# Fitting a minibinder to a helical face of a DUF3826 protein

A surface that mixes aromatic rings with charged side chains poses an awkward chemical problem. A binder must shield the rings from water, yet any charge it covers along the way loses hydration and needs a polar partner in return. The DUF3826 domain-containing protein of Bacteroides acidifaciens presents such a site, with phenylalanine, tyrosine and tryptophan set among lysines, arginines and glutamates on its helices.

Target sequence: MKGLRRVLTEEQIEQILDKYTVGKVAFTLKGYQAIVPNMTEEETAFVLEQLKLAREQAIDYKNMKQISAVFEIYKTKCEQYFNEHGRNWRQMFKDYVNKRNAEKKAQGKKK

Starting minibinder, 63 residues: MSEEVLITEFLIWFLIDRVKKYGDDLTEDEKEEIKELIKDLIEEAKEEGGEGVEEAEEALKKL

All structures and binding outcomes described here come from computation, not measurement.

The starting binder engages the target with two helices. On the first, L6, I7 and F10 gather around target F27, while F14 reaches target I35, K75, W89 and F93. On the second, I34 and L37 cover target V97, and acidic side chains pair with target lysines. Each mutant is made from, and compared with, the best design so far, called the reference.

## E30L

E30L, on the binder's second helix, weakens predicted binding. The glutamate forms a salt bridge with target K94, whereas leucine only rests against that lysine. Losing the charge pair probably costs more than is recovered by a new hydrogen bond from binder E33 to target N101.

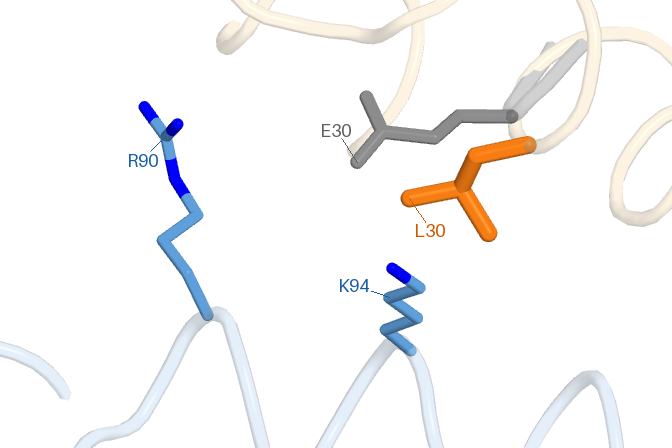
E30L beside target R90 and K94, with the old side chain in gray, the new one in orange and target residues in blue. Throughout, dashed lines are the polar contacts of just the one model drawn; the text counts only contacts that most of the models share.

## E30R

With E30R, predicted binding is much weaker. The salt bridge to target K94 is no longer possible, and the mutant cannot be placed reliably on the target. Arginine likely adds repulsion from target K94 and R90, which would explain why it fares worse than neutral leucine.

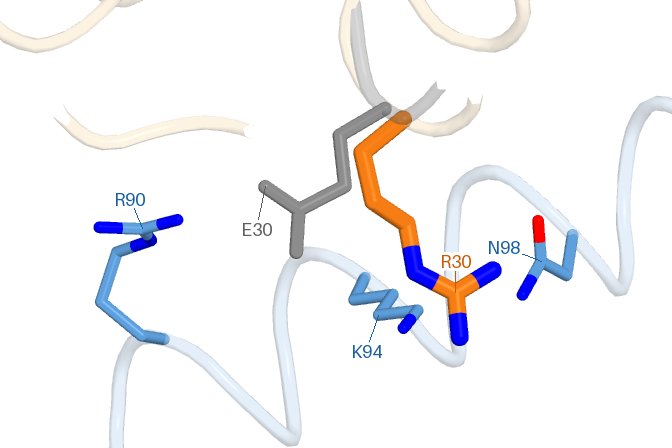
E30R overlaid on the reference pose, near target R90, K94 and N98.

## R18M, L26K and L41V

Together, R18M, L26K and L41V weaken predicted binding sharply. In the reference, binder R18 bridges to target E72 and E79 and lies against F93, while binder L26, in the loop, and L41 merely graze target R90 and R100, respectively. Methionine cannot form those bridges, but no dependable complex emerges and the substitutions cannot be judged separately.

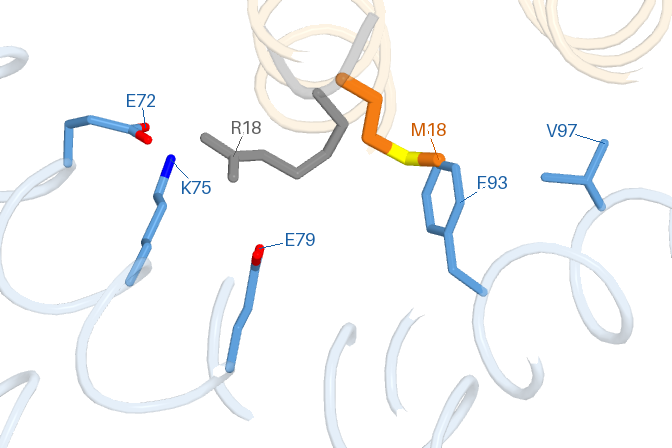
R18M superimposed on the reference pose, with target E72, K75, E79 and F93.

## F10Y and L41Y

The pair F10Y and L41Y gives far weaker predicted binding. Binder F10 ordinarily sits against target K24 and F27, where an added hydroxyl might be buried without a partner, and position 41 gains bulk near target R100. Either could be responsible, since the mutant's placement is uncertain.

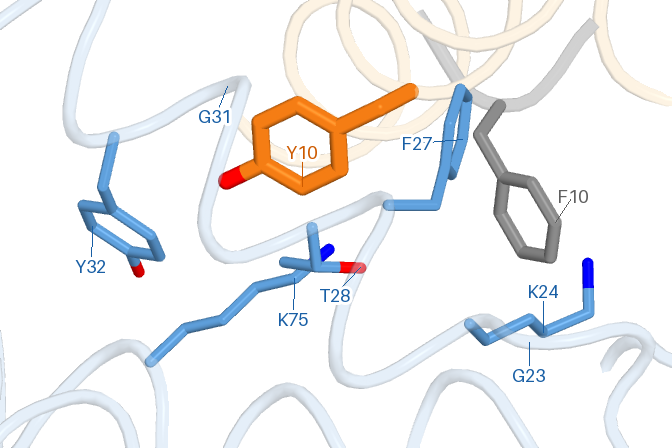
F10Y among target K24, F27, T28 and G31.

## D25Y

Predicted binding becomes much weaker with D25Y alone. The aspartate, at the end of the binder's first helix, only brushes target R90, and the mutant has no well-defined bound arrangement. So slight a contact does not explain so large a loss.

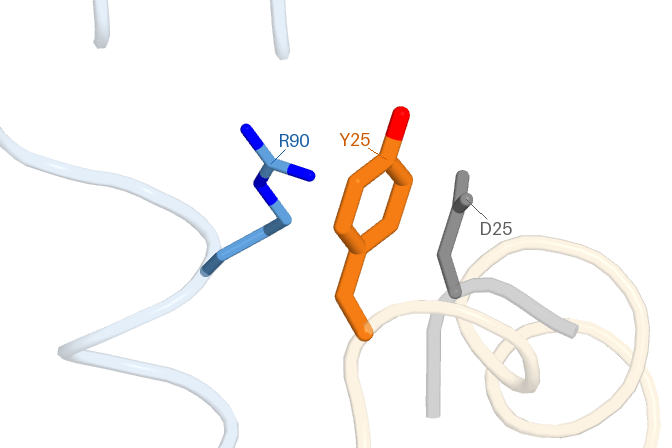
D25Y next to target R90.

## E3D, L6I and R18H

A mutant carrying E3D, L6I and R18H is predicted to bind far more weakly. Binder E3 and L6 normally touch target F27, with E3 also pairing with target K30, and binder R18 pairs with target E72 and E79. Shorter or differently branched side chains could disturb both ends of this helix's footprint, although no trustworthy structure shows how.

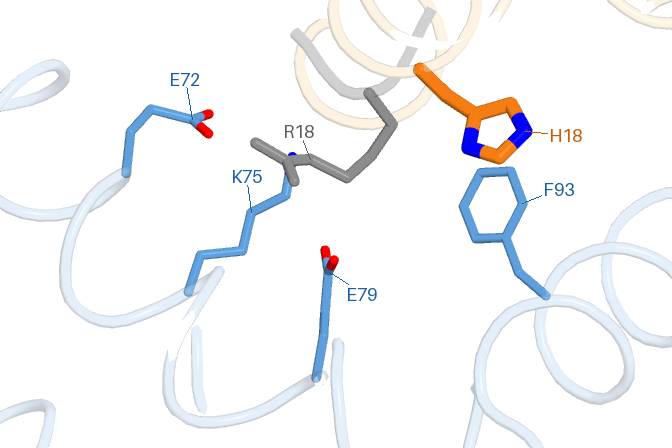
R18H with target E72, K75, E79 and F93.

## R18Q and E48M

R18Q with E48M leaves predicted binding about the same, and the reference is retained. Glutamine gives up the salt bridges to target E72 and E79, but hydrogen-bonds to E79 and W89 and lies against W89 and F93. Binder K21 gains a bridge to target E79, while binder Y22 loses several contacts. Position 48 makes no lasting contact in either form. The gains seem to offset the losses, suggesting that the arginine is replaceable.

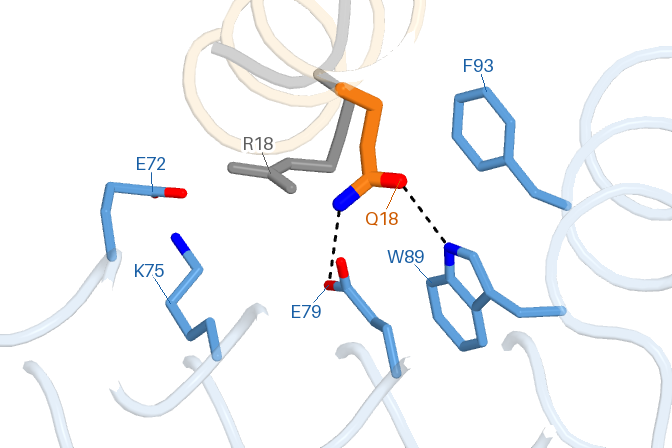
R18Q surrounded by target E72, E79, W89 and F93.

## E3L, L6R and L37I

Much weaker predicted binding follows from E3L, L6R and L37I. The first removes the charge that pairs with target K30, the second puts a charge beside target F27, and the third reshapes a side chain resting on target V97 and R100. Each is a plausible cause, and the complex is too uncertain to distinguish them.

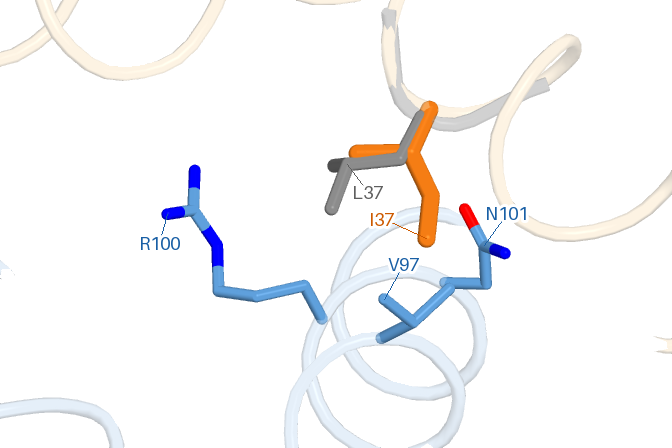
L37I overlaid on the reference pose, beside target V97, R100 and N101.

## D25E, I34V and L37M

Combining D25E, I34V and L37M makes predicted binding much weaker. In the reference, binder I34 contacts target F93 and V97, binder L37 contacts target V97 and R100, and binder D25 skims target R90. The mutant finds no convincing position, perhaps because this patch depends on shape as well as hydrophobicity.

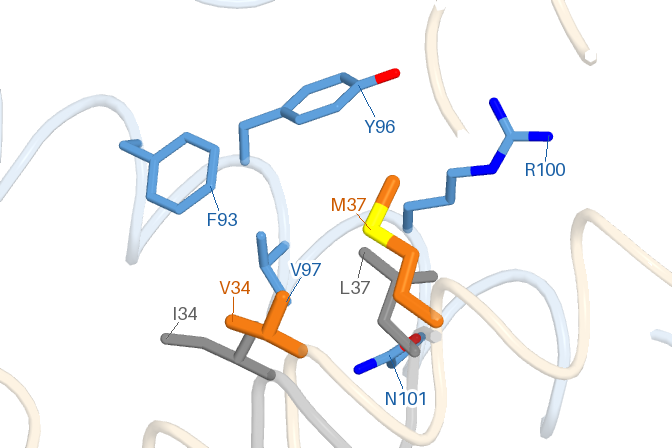
L37M and I34V facing target F93, Y96, V97 and R100.

## D17N, R18H and E30R

With D17N, R18H and E30R, predicted binding is again far weaker. Binder D17 is only marginally in contact with target K75, but the other substitutions remove the partners of target E72, E79 and K94, and no reliable complex results. E30R is damaging enough alone that little can be inferred about its companions.

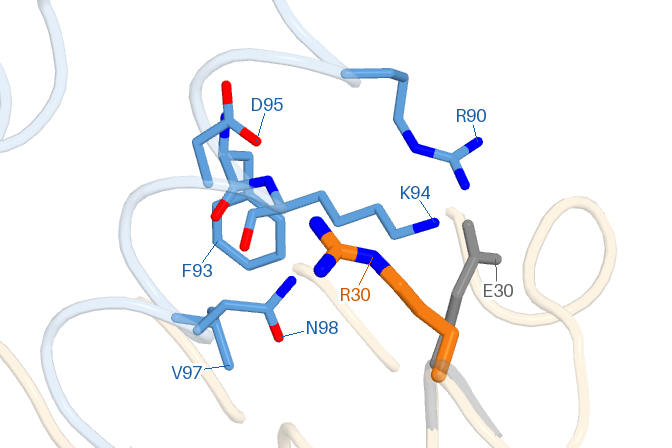
E30R superimposed on the reference pose, with target R90, F93, K94 and N98.

## D40I

D40I greatly weakens predicted binding. The aspartate, on the binder's second helix, lies against target K104 and K110 and forms a salt bridge with the latter. The mutant's binding mode is unresolved, but a branched hydrocarbon plausibly suits these exposed lysines poorly.

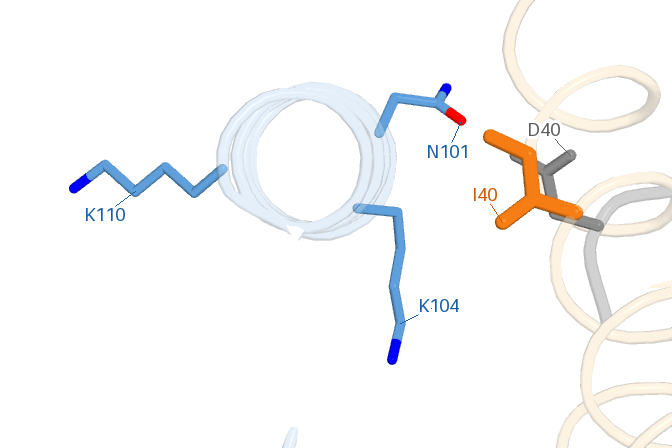
D40I near target N101, K104 and K110.

## L11I and Y22M

Predicted binding is far weaker after L11I and Y22M. Binder Y22 hydrogen-bonds to target E79 and W89 and contacts R90 and F93, whereas methionine keeps only the F93 contact. Binder position 11 also loses its faint touch on target Y96 and R100. The missing tyrosine is the more visible cause, though it is not tested alone.

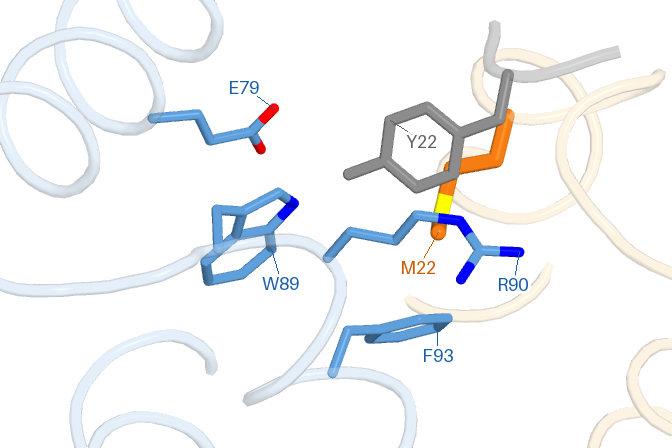
Y22M with target E79, W89, R90 and F93.

## E33K and D40S

E33K with D40S strengthens predicted binding, and this mutant becomes the reference. Binder position 33 keeps its backbone hydrogen bond with target N101. Serine at 40 stays against target K104 but loses K110, while binder E36 gains a salt bridge to target K105. Neither substitution can take sole credit. A charge at 40 is evidently dispensable here, so the result for D40I may reflect isoleucine's bulk or hydrophobicity.

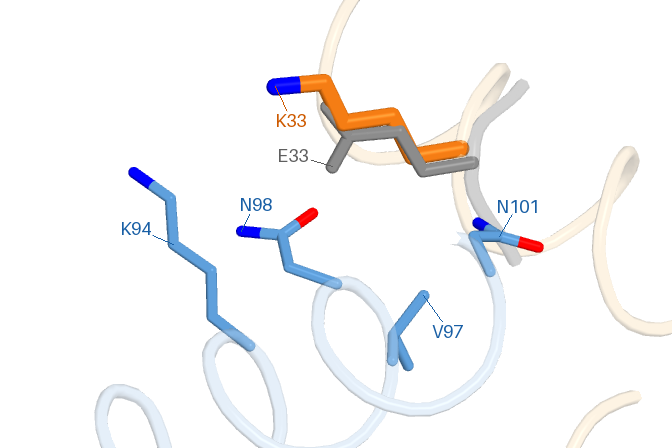
E33K alongside target K94, V97, N98 and N101.

## L6M, L11M and K33S

Adding L6M, L11M and K33S yields stronger predicted binding, and all three are carried forward. Binder M6 preserves the contact with target F27, and binder M11 reaches target G31 as well as Y96, which leucine already touches in the reference. Binder S33 retains the backbone hydrogen bond with target N101. Flexible methionines may fit better, and removing a lysine may ease repulsion from this basic face, but the effects are not isolated.

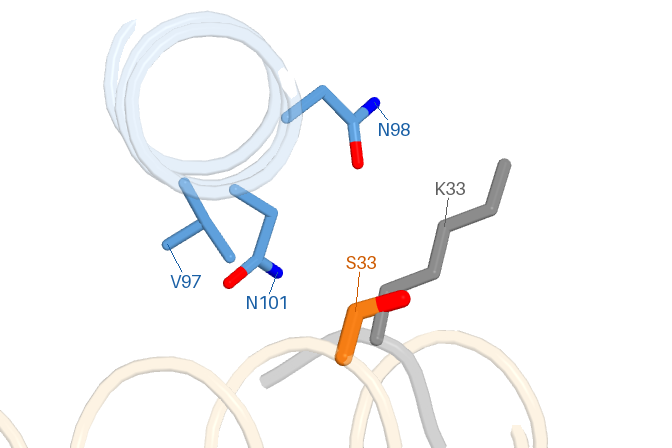
K33S beside target V97, N98 and N101.

## F10L, E30R and L37R

F10L, E30R and L37R leave predicted binding much weaker. In the current reference, binder F10 meets target T28 and G31, binder E30 pairs with target R90, and binder L37 covers target V97 and R100. The mutant cannot be positioned with confidence, consistent with losing an aromatic ring and directing arginines at a positively charged helix.

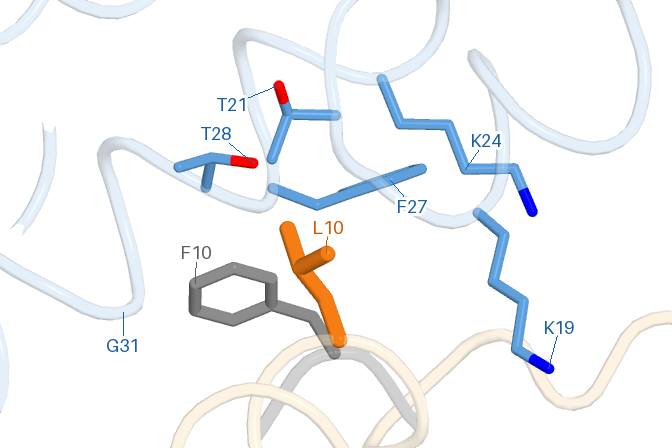
F10L overlaid on the reference pose, among target K24, F27, T28 and G31.

## K21Y

The single substitution K21Y is predicted to weaken binding greatly. Lysine, on the binder's first helix, lies against target E72, while tyrosine finds no stable partner. The salt bridges from binder D17 to target K75 and from binder R18 to target E72 also disappear, and D17 ends up near the like-charged E72. The lysine may therefore help organize this charged cluster.

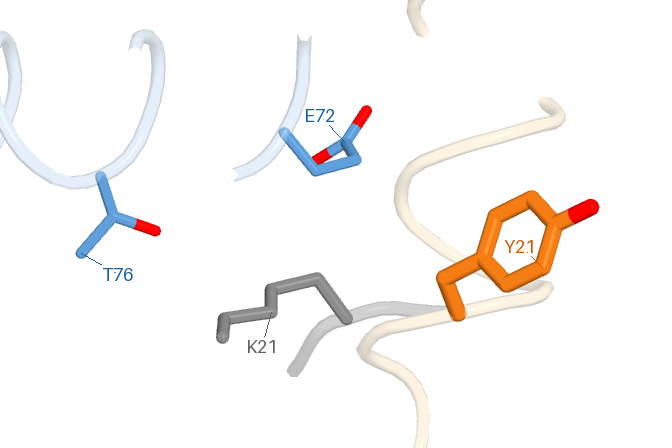
K21Y near target E72 and T76.

## R18H

On its own, R18H gives stronger predicted binding and joins the reference. Arginine bridges to target E72 and E79 but also sits near the positive K75. Histidine gives up those bridges, keeps target F93 and adds W89, while binder K21 gains a hydrogen bond to target T76 and a salt bridge to E79. A compact ring and relief of repulsion probably outweigh the losses, which include the bridge from binder D17 to target K75. The earlier mutants containing R18H may have suffered from their other substitutions or their different background.

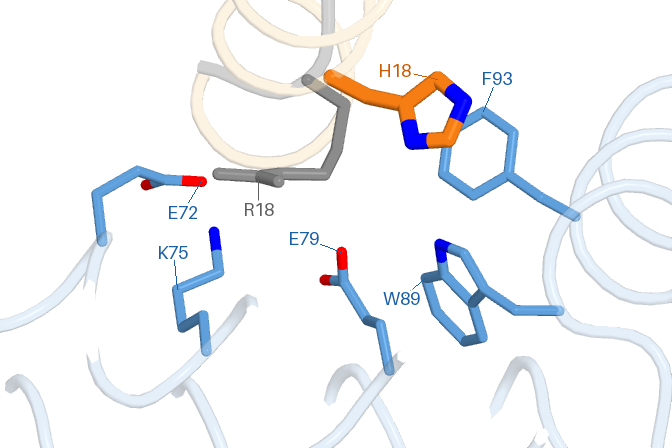
R18H among target E72, K75, E79, W89 and F93.

## F10I and K21I

When F10I and K21I are introduced, predicted binding is much weaker. Isoleucine at 10 keeps target F27 but loses T28. At 21, simple contact with target E72 replaces the salt bridges to E72 and E79 and the hydrogen bond to T76, and binder H18 also parts from target W89. Loss of the lysine's polar network would agree with K21Y, although F10I may contribute.

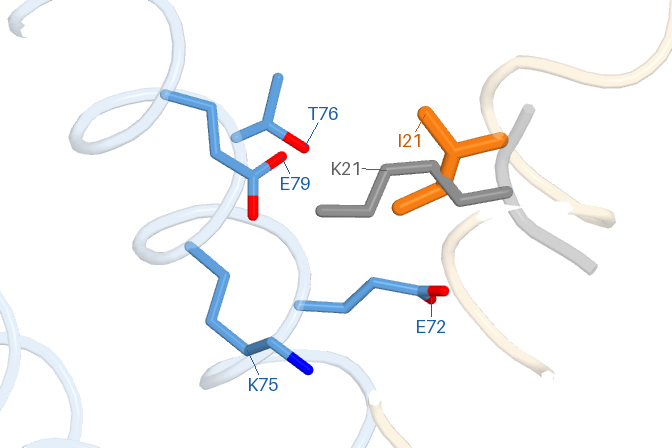
K21I facing target E72, K75, T76 and E79.

## D17F and H18F

D17F with H18F weakens predicted binding by a wide margin. Binder F17 rests on target E72, removing a close approach of like charges, and binder F18 keeps target F93 but trades W89 for R90. Binder K21 loses its bridge to target E72, and binder F14 its contact with target K75. New salt bridges to target R90 and K94 do not compensate, perhaps because the larger nonpolar rings disrupt the charged cluster.

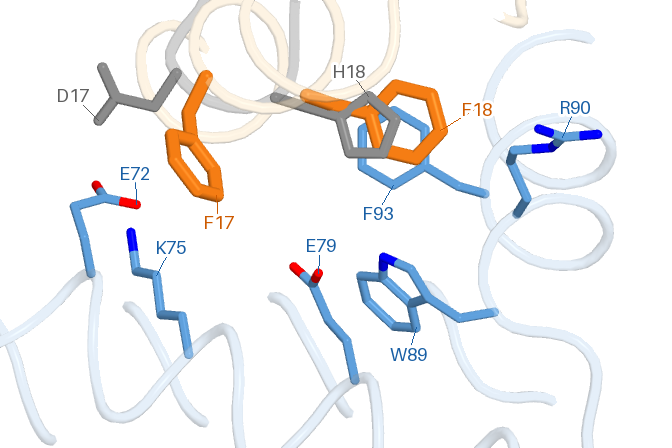
H18F and D17F with target E72, K75, E79, W89, R90 and F93.

## The design with L6M, L11M, R18H, E33S and D40S

The best design overall is the reference established by R18H alone, which differs from the start by L6M, L11M, R18H, E33S and D40S. Its predicted binding is much stronger than that of the starting design, and its interface is modelled with confidence.

Final sequence: MSEEVMITEFMIWFLIDHVKKYGDDLTEDEKESIKELIKSLIEEAKEEGGEGVEEAEEALKKL

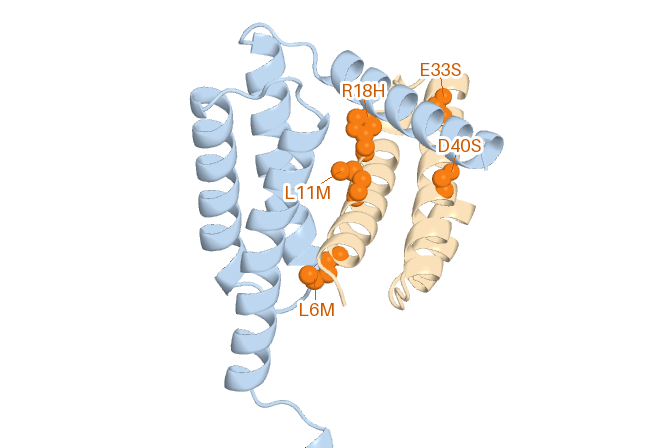
The final complex, with the target in pale blue, the binder in pale orange and side chains that differ from the start as orange spheres.

## What the target asks of a binder

The predictions favor a hydrophobic core bordered by matched polar groups. Binder M6, I7 and F10 surround target F27, and binder M11 meets target Y96. Binder F14, L15, I34 and L37 cover the patch that includes target W89, F93 and V97. Positions 7, 14 and 15 are never varied, so their importance rests on modelled contacts alone.

Near target E72, T76 and E79, the predictions favor a binder with lysine at 21, a hydrogen-bonding tyrosine at 22 and a compact polar ring, histidine, at 18. Along the target's basic helix, they favor glutamate at binder position 30 and aspartate at 25, with serines at 33 and 40 supported only in combination with other substitutions. Binder E36 and E44 supply partners for target K105 and K104.

The clearest things to avoid are a positive charge at binder position 30, tyrosine at 21 or 25, and a branched hydrophobe at 40. Every mutant that replaces binder F10, Y22, I34 or L37 also has much weaker predicted binding, so these residues are best kept, although none is tested in isolation.